Tuning an antibody Fv against a bacterial transcriptional regulator

The target was a transcriptional regulator from the bacterial candidate phyla, possibly a single domain: MSEFNEFIDLTYSIKDRALLEDFLIGITTPKERLELVQRIKIMKRLIAGDPQQQIASDLGVGIATITRGSKELSQGRFKVLKELA

The starting Fv, with heavy (HC) and light (LC) chains: VH: DVQLQESGPSLVKPSQTLSLTCSVTGDSKTRRYLSWIRKFPGNRLEYMGFVSYSGSTNYNPSLKSRISITRDTSKNQYYLDLNSVTTEDTATYYCANSGVRYWGQGTLVTVSA VL: DIVLTQSPATLSVTPGNSVSLSCRASQSGIDILHWYQQKSHESPRLLIKYITWLLSGIPSRFSGSGSGTDFTLSINSVETEDFGMYFCQQNSEFPFTFGGGTKLEIK

Structure prediction before any mutation:
């Protein structure tokens, strides 16, 4: 967790959009970027109240991926996405 | 904002089909899951089923052979048909959007001879 | 089907006091549990989503907690406008189910 804090601190320090994009692309693979985007889609749908099984079917992902997102919401995570909803 | 309104008959005879309409007003660009829920006398709530934005349906197994939920996206209307009703189907019927956050006002349907 | 058992069936309270309403599930693994308030002649009003998420516009005296099979809606310093029926509802497994309700009434 302390090493993850270093990632958070570095990412937070980048205030220029182009530099942030360069950094995030540089430290991720194309597959990892697709997974990140997909997780955001899942969370937005869960926040909207869509049925879990339907999300899994529509996005072509396993139900376990969806239920993991629901658990994070129940633990109070994703305040920024909740505020945007 | 999204608004939902149930409409249909308030009295239905046993063995007939109960048919209700849910009219949705507000942002028509939002893809919607539309749910039907009913509240029996005595405050028991039952989730009946939903229809997805793509037209897929999922029905409570207790109602599977009797229930049909359909939609007309051009009219932004959703329909509930419940076949072969009995007096036990007397309830207040609600439609609700995604996550059951926005509910219609509800419509009481009495099944009586 | 997942059975949700709410207790007590009726809870009498003097305004200003705090209360806790219980919802117990017949199976563990419930991550999607919502709380609704329904006053006489009104549609249900969603208070809390996903066990703990207090919706915008709902007074901060309401809170939700729980995990596994045991879930709680807490109302700190009950006000007269809080009296009515409260239902829990699970959306983790279809068919989605509701609890039997707790009636919160003035003592």
């Amino acid at each position: 967790m302390s090493e993850f804090n270093e990632f958070i601190d570095l990412t937070y320090s980048i205030k220029d959009r182009a530099l942030l994009e360069d950094f995030l692309i540089g430290i991720t693979t194309p597959k990892e970027r697709l997974e990140l985007v997909q997780r955001i889609k899942i969370m937005k749908r869960l926040i909207a109240g869509d049925p879990q099984q339907q999300i899994a079917s529509d996005l072509g992902v396993g139900i376990a991926t969806i239920t993991r997102g629901s658990k994070e919401l129940s633990q109070g995570r994703f305040k920024v996405l909740k505020e945007l909803a | 904002d999204v608004q939902l309104q149930e409409s249909g008959p308030s009295l239905v005879k046993p063995s007939q089909t109960l048919s209700l309409t849910c009219s949705v007003t507000g942002d028509s660009k939002t893809r919607r899951y539309l749910s039907w829920i009913r509240k029996f006398p005595g405050n028991r709530l039952e989730y009946m089923g939903f229809v997805s934005y793509s037209g897929s349906t999922n029905y409570n197994p207790s109602l599977k052979s009797r229930i049909s939920i359909t939609r007309d996206t051009s009219k932004n209307q959703y329909y509930l048909d419940l076949n072969s009703v009995t007096t036990e189907d007397t309830a207040t019927y609600y439609c609700a959007n995604s996550g059951v956050r926005y509910w219609g006002q509800g419509t009481l349907v009495t099944v009586s001879a | 089907d997942i059975v949700l058992t709410q207790s007590p069936a009726t809870l009498s309270v003097t305004p200003g006091n705090s209360v806790s309403l219980s919802c117990r599930a017949s199976q563990s693994g419930i991550d999607i549990l919502h709380w609704y308030q329904q006053k006489s002649h009104e549609s249900p009003r969603l208070l809390i989503k996903y066990i703990t998420w207090l919706l915008s516009g709902i007074p901060s005296r309401f809170s939700g907690s729980g995990s596994g099979t045991d879930f709680t809606l807490s109302i700190n310093s009950v006000e007269t406008e809080d009296f009515g029926m409260y239902f829990c509802q699970q959306n983790s497994e279809f068919p989605f189910t509701f609890g039997g309700g707790t009636k919160l009434e003035i003592k």

Numbering is sequential along each chain, and residues without HC or LC belong to the target. All structures and binding outcomes were estimated computationally, and none was measured.

The site ran from a helix end (R45 to A48) through a loop (G49 to P51) into Q52 and Q54, and included the helical stretch from S70 to S74. HC Y33, HC F50 and LC F96 surrounded P51, while LC K49, LC Y50 and LC T52 hydrogen-bonded to target backbone. Each mutant was compared with the incumbent, the best design so far.

HC Y53N, LC Y50T and LC F96E were expected to weaken binding greatly. No reliable pose emerged, but lost aromatic packing was a plausible cause: LC Y50 had lain against L46, S70 and L73 while bonding to L46's backbone, and LC F96 against P51.

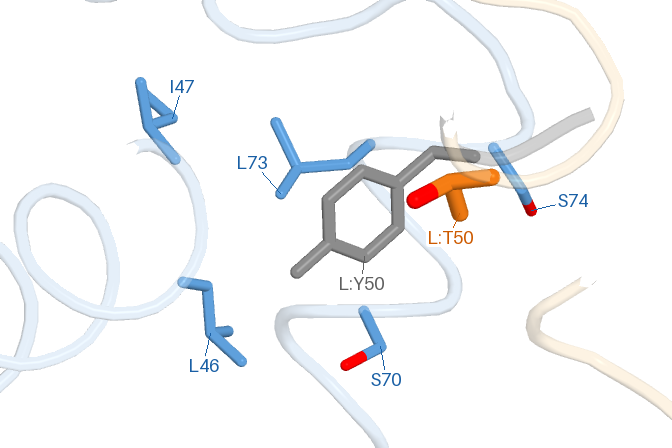
LC Y50T overlaid on the earlier pose near L46, S70 and L73, with the old side chain gray, the new orange and target residues blue. These views use one predicted model apiece and draw its polar contacts as dashes; the discussion ignores those that don't recur across predictions.

With HC Y33F, HC S56T and LC I30D, predicted affinity increased, making this the incumbent. Without the hydroxyl, HC F33 lost a hydrogen bond to R45 but still covered D50 and P51. HC T56 made no lasting contact. In CDR-L1, LC D30 hydrogen-bonded to Q52 and met T67 where isoleucine had been idle, perhaps explaining the gain.

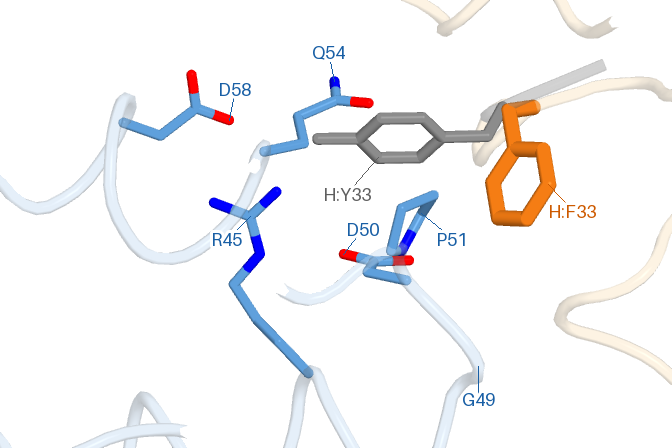
HC Y33F beside R45, G49, D50 and P51.

In this binder, HC F50R, LC D30N and LC Y50R sharply reduced predicted binding. The pose was uncertain, but flexible, charged arginines probably made poor replacements for the rings against P51 and L46.

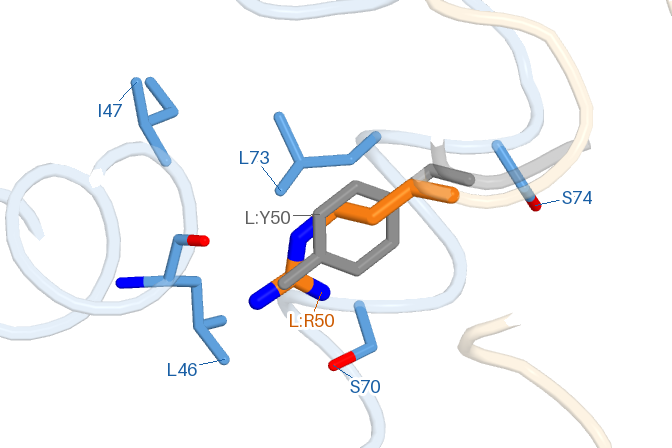
LC Y50R overlaid on the earlier pose near L46, S70 and L73.

If the binder took on HC F50Y, LC D31Y and LC T52Y, engagement was predicted to be badly impaired. LC D31 and LC T52 had both hydrogen-bonded to S74. Tyrosines may have been too bulky there, though no dependable model showed this.

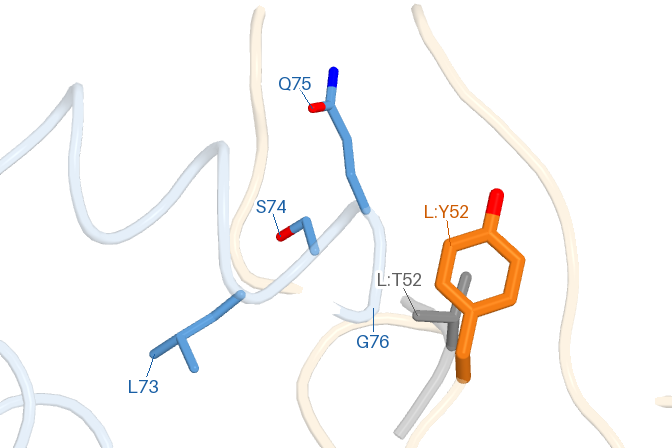
LC T52Y beside S74, Q75 and G76.

When HC S98I, HC G99R and LC D31Y were applied, modelled binding weakened severely, leaving no trustworthy pose. The small CDR-H3 residues had only grazed A48 and G49, so larger ones may have crowded them. The aspartate bonding to S74 was also gone.

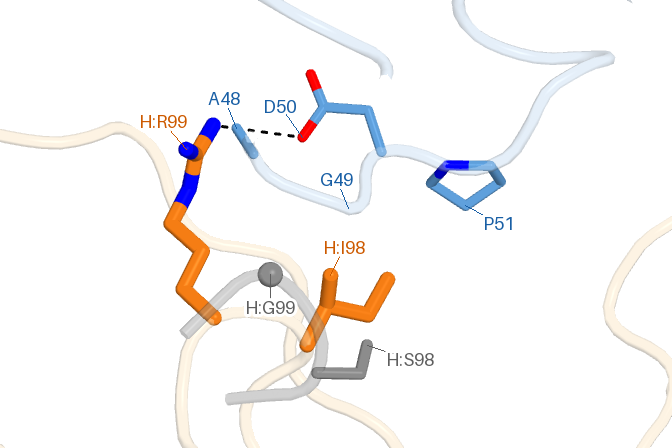
HC S98I and HC G99R near A48 and G49.

The predicted consequence of LC G29R, LC D30S and LC F96Y was much weaker binding. With the complex unresolved, suspects included a positive charge near K71, a serine too short to reach Q52 and an extra hydroxyl against P51.

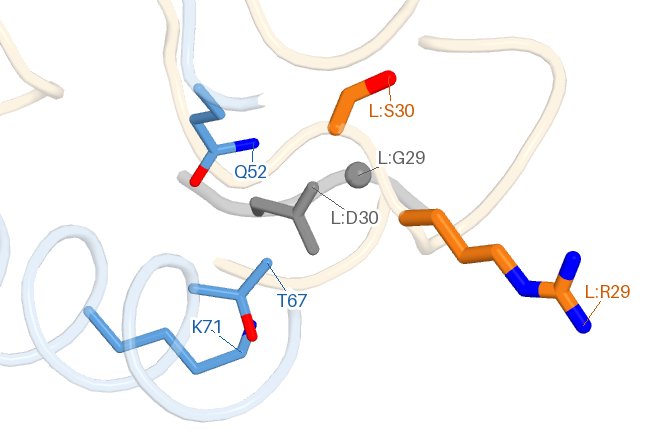
LC D30S and LC G29R overlaid on the earlier pose near Q52, T67 and K71.

HC S54G, LC T52V and LC S92P were expected to weaken binding greatly. In CDR-L2, valine still touched S74 but lacked threonine's hydroxyl for bonding to its backbone. LC D30 also let go of Q52, and a new bond from LC W53 to L73's backbone apparently did not compensate.

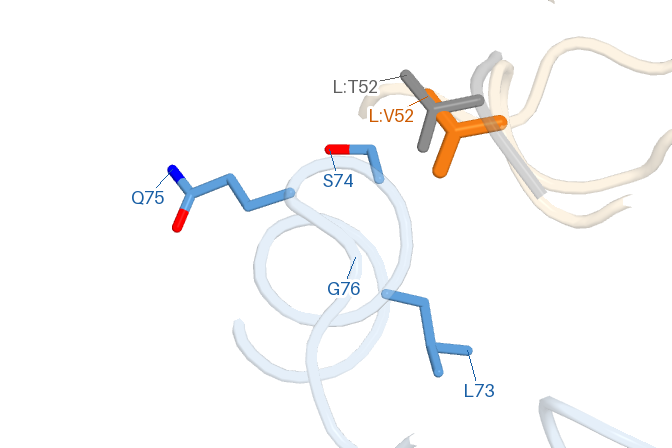
LC T52V beside L73 and S74.

For HC K29Y, HC R32K and LC W53Y, computed affinity fell steeply, and the binder could not be placed reliably. HC R32 had formed a salt bridge with D50, and LC W53 had rested on I47 and K82. Even conservative substitutions may have sacrificed needed reach or surface.

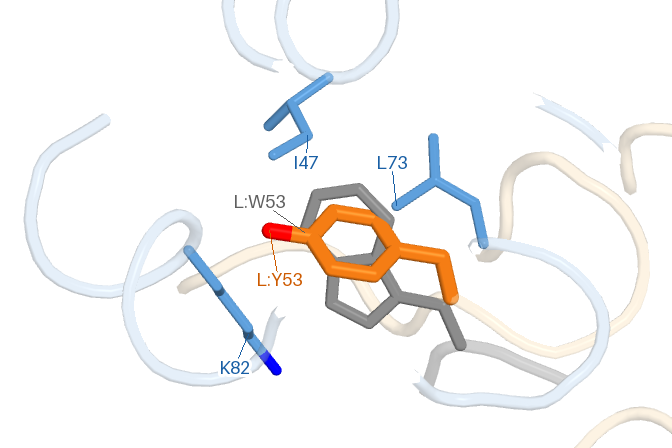
LC W53Y near I47 and K82.

In this binder, HC R32K, LC I51Q and LC W53M greatly reduced predicted binding, again with an uncertain pose. Methionine lacked tryptophan's broad face, and glutamine put a polar group where isoleucine had met S74, but the repeated lysine substitution could equally have been responsible.

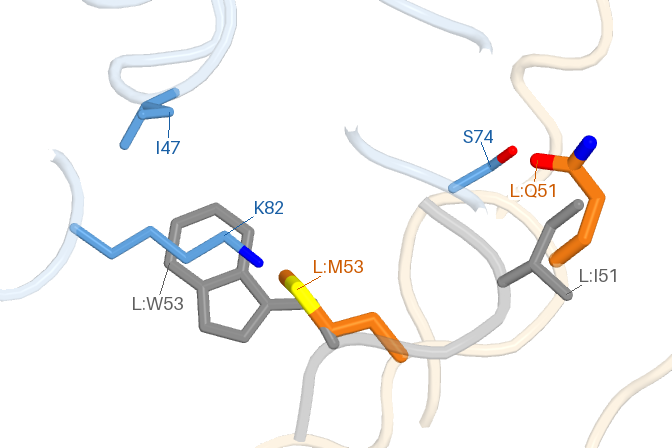
LC W53M and LC I51Q near I47, S74 and K82.

If the binder took on HC L34W, LC I32N and LC I51V, engagement was predicted to improve, and all three were kept. HC W34 made no steady contact, LC N32 loosened against Q52 and S70, and LC V51 stayed on S74. The benefit may have been indirect: LC D30 shifted its packing from Q52 to S70, and the LC S92 backbone regained a bond to Q52 present at the start.

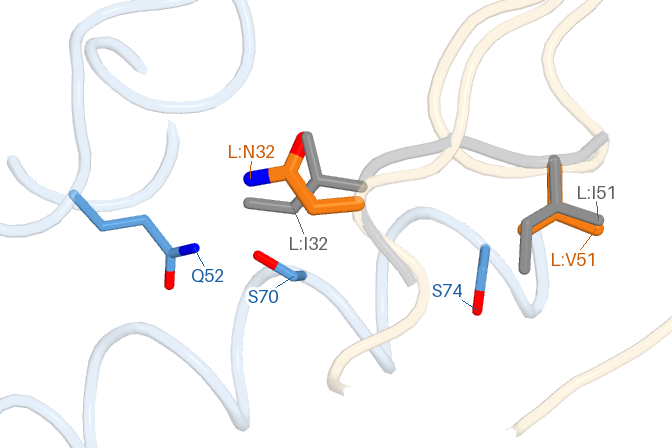
LC I32N and LC I51V beside Q52, S70 and S74.

When HC Y53T, HC S98G and LC N91R were applied, modelled binding strengthened, giving a new incumbent. In CDR-L3, asparagine had merely brushed Q52, whereas the longer arginine donated a hydrogen bond to G49's backbone. LC D30 gained one to S70. The HC substitutions made little contact, though their contribution was not isolated.

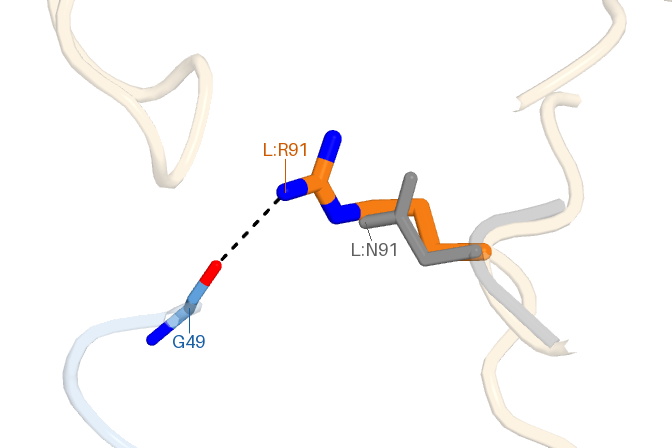
LC N91R beside G49.

The predicted consequence of HC R32F, HC F50Y and LC G29I was far weaker binding, without a credible pose. Removing the arginine eliminated a like-charge pairing with R45 but also the D50 salt bridge, possibly a poor trade. HC F50Y, beside P51, had also featured in an earlier loss.

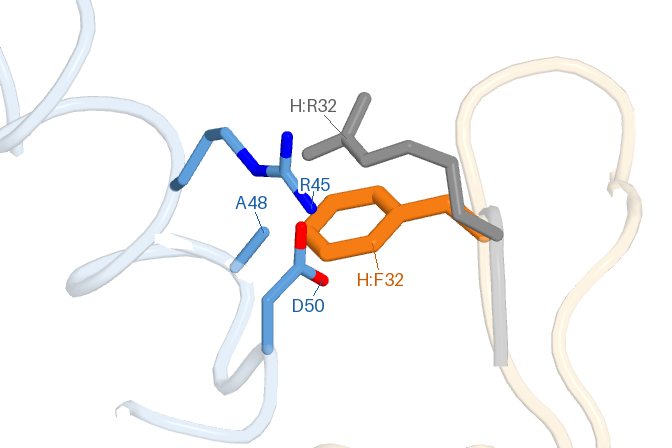
HC R32F overlaid on the earlier pose near R45 and D50.

HC F33K, HC G98S and LC D31Q were expected to weaken binding severely. The new geometry was unclear, but lysine replaced the ring covering D50, P51 and Q54, and neutral glutamine could not keep the salt bridge LC D31 had by then formed with K71.

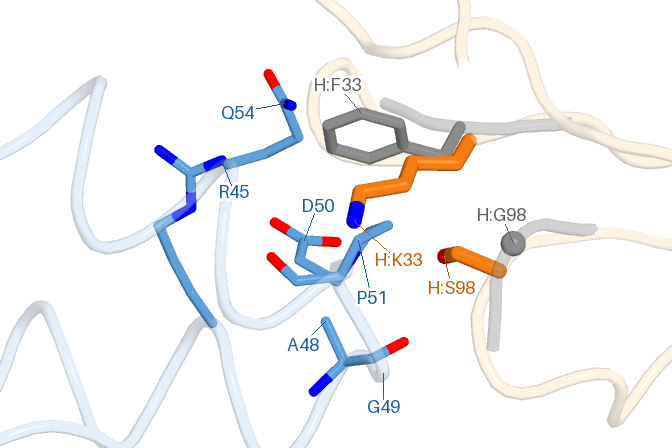
HC F33K and HC G98S overlaid on the earlier pose near G49, D50, P51 and Q54.

With HC F33V, LC G29N and LC S92N, predicted affinity dropped sharply. The smaller valine in CDR-H1 held P51 but lost D50 and Q54. LC N92 gained hydrogen bonds to Q52 while LC D30 lost its own to Q52 and S70, suggesting that a new contact can displace a useful one.

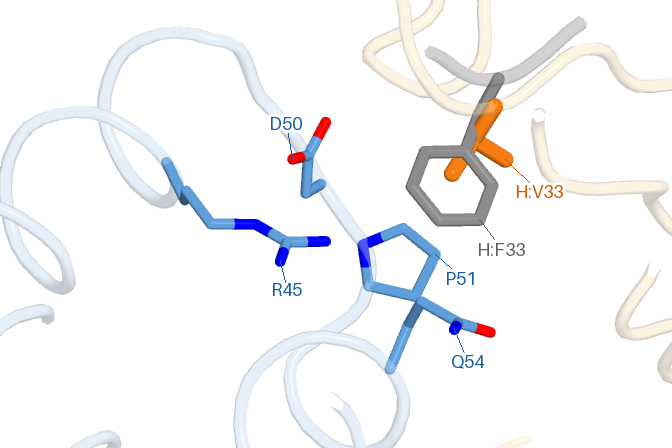
HC F33V beside D50, P51 and Q54.

In this binder, LC N32P, LC R91N and LC E93K reduced predicted binding, though less drastically. Reverting to asparagine removed the G49 bond. LC D30 again lost its bonds to Q52 and S70, perhaps because the nearby proline reshaped CDR-L1. LC K93 stayed clear of the target.

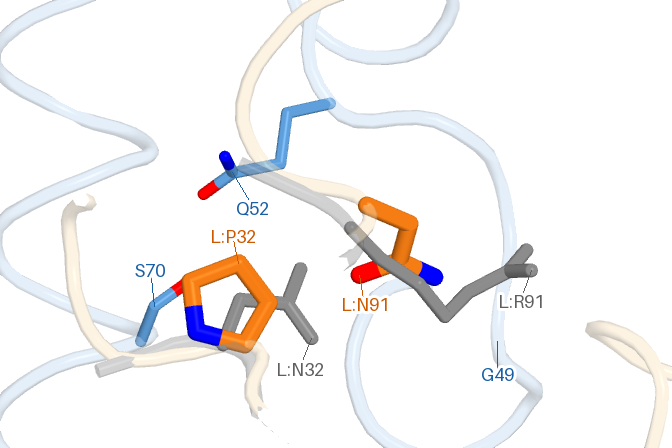
LC R91N and LC N32P near G49, Q52 and S70.

If the binder took on HC R32Q, LC N32W and LC F96Y, engagement was predicted to suffer heavily. No convincing pose remained, but glutamine lacked the charge to pair with D50, and tryptophan may have overfilled the space by Q52 and S70.

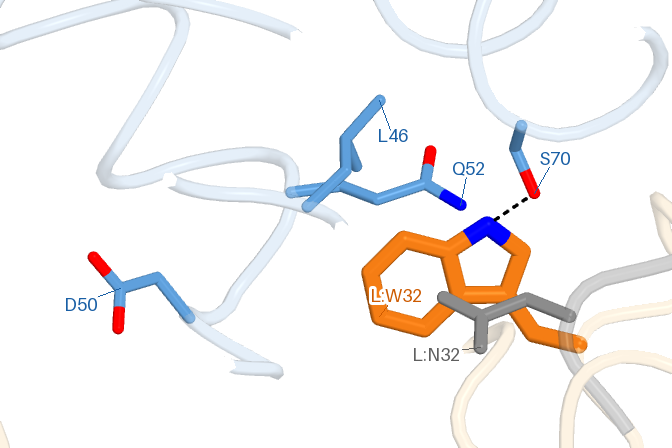
LC N32W near Q52 and S70.

The best design, predicted to bind far better than the start, carried HC Y33F, HC L34W, HC Y53T, HC S56T, HC S98G, LC I30D, LC I32N, LC I51V and LC N91R: VH: DVQLQESGPSLVKPSQTLSLTCSVTGDSKTRRFWSWIRKFPGNRLEYMGFVSTSGTTNYNPSLKSRISITRDTSKNQYYLDLNSVTTEDTATYYCANGGVRYWGQGTLVTVSA VL: DIVLTQSPATLSVTPGNSVSLSCRASQSGDDNLHWYQQKSHESPRLLIKYVTWLLSGIPSRFSGSGSGTDFTLSINSVETEDFGMYFCQQRSEFPFTFGGGTKLEIK

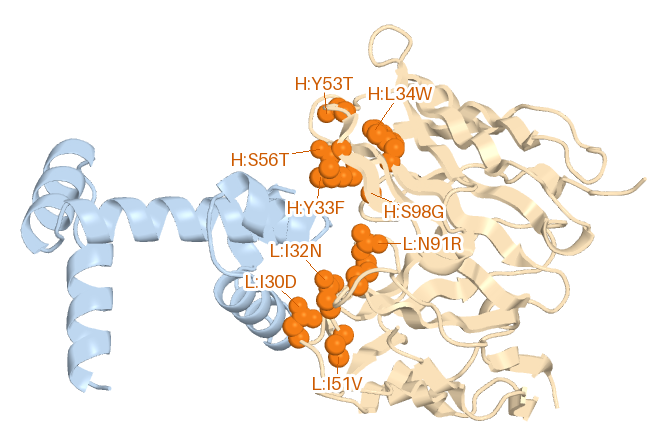
The final complex, with the target pale blue, the binder pale orange and substituted side chains as orange spheres.

The predictions favored aromatic rings at two patches: HC F33, HC F50 and LC F96 around P51, and LC Y50 and LC W53 over L46, I47 and their neighbors. They favored complementary charges, with HC R32 facing D50 and LC D31 facing K71, and a short acceptor, LC D30, by Q52 and S70. Target backbone was met by the hydrogen-bonding side chains of LC K49, LC Y50, LC T52 and LC R91.

Because substitutions came in groups, each preference remains an inference. Still, the predictions argued against shrinking or charging those rings, adding hydroxyls around P51, breaking the salt bridges or LC D30's bonds, and putting bulky side chains in CDR-H3 or beside S74.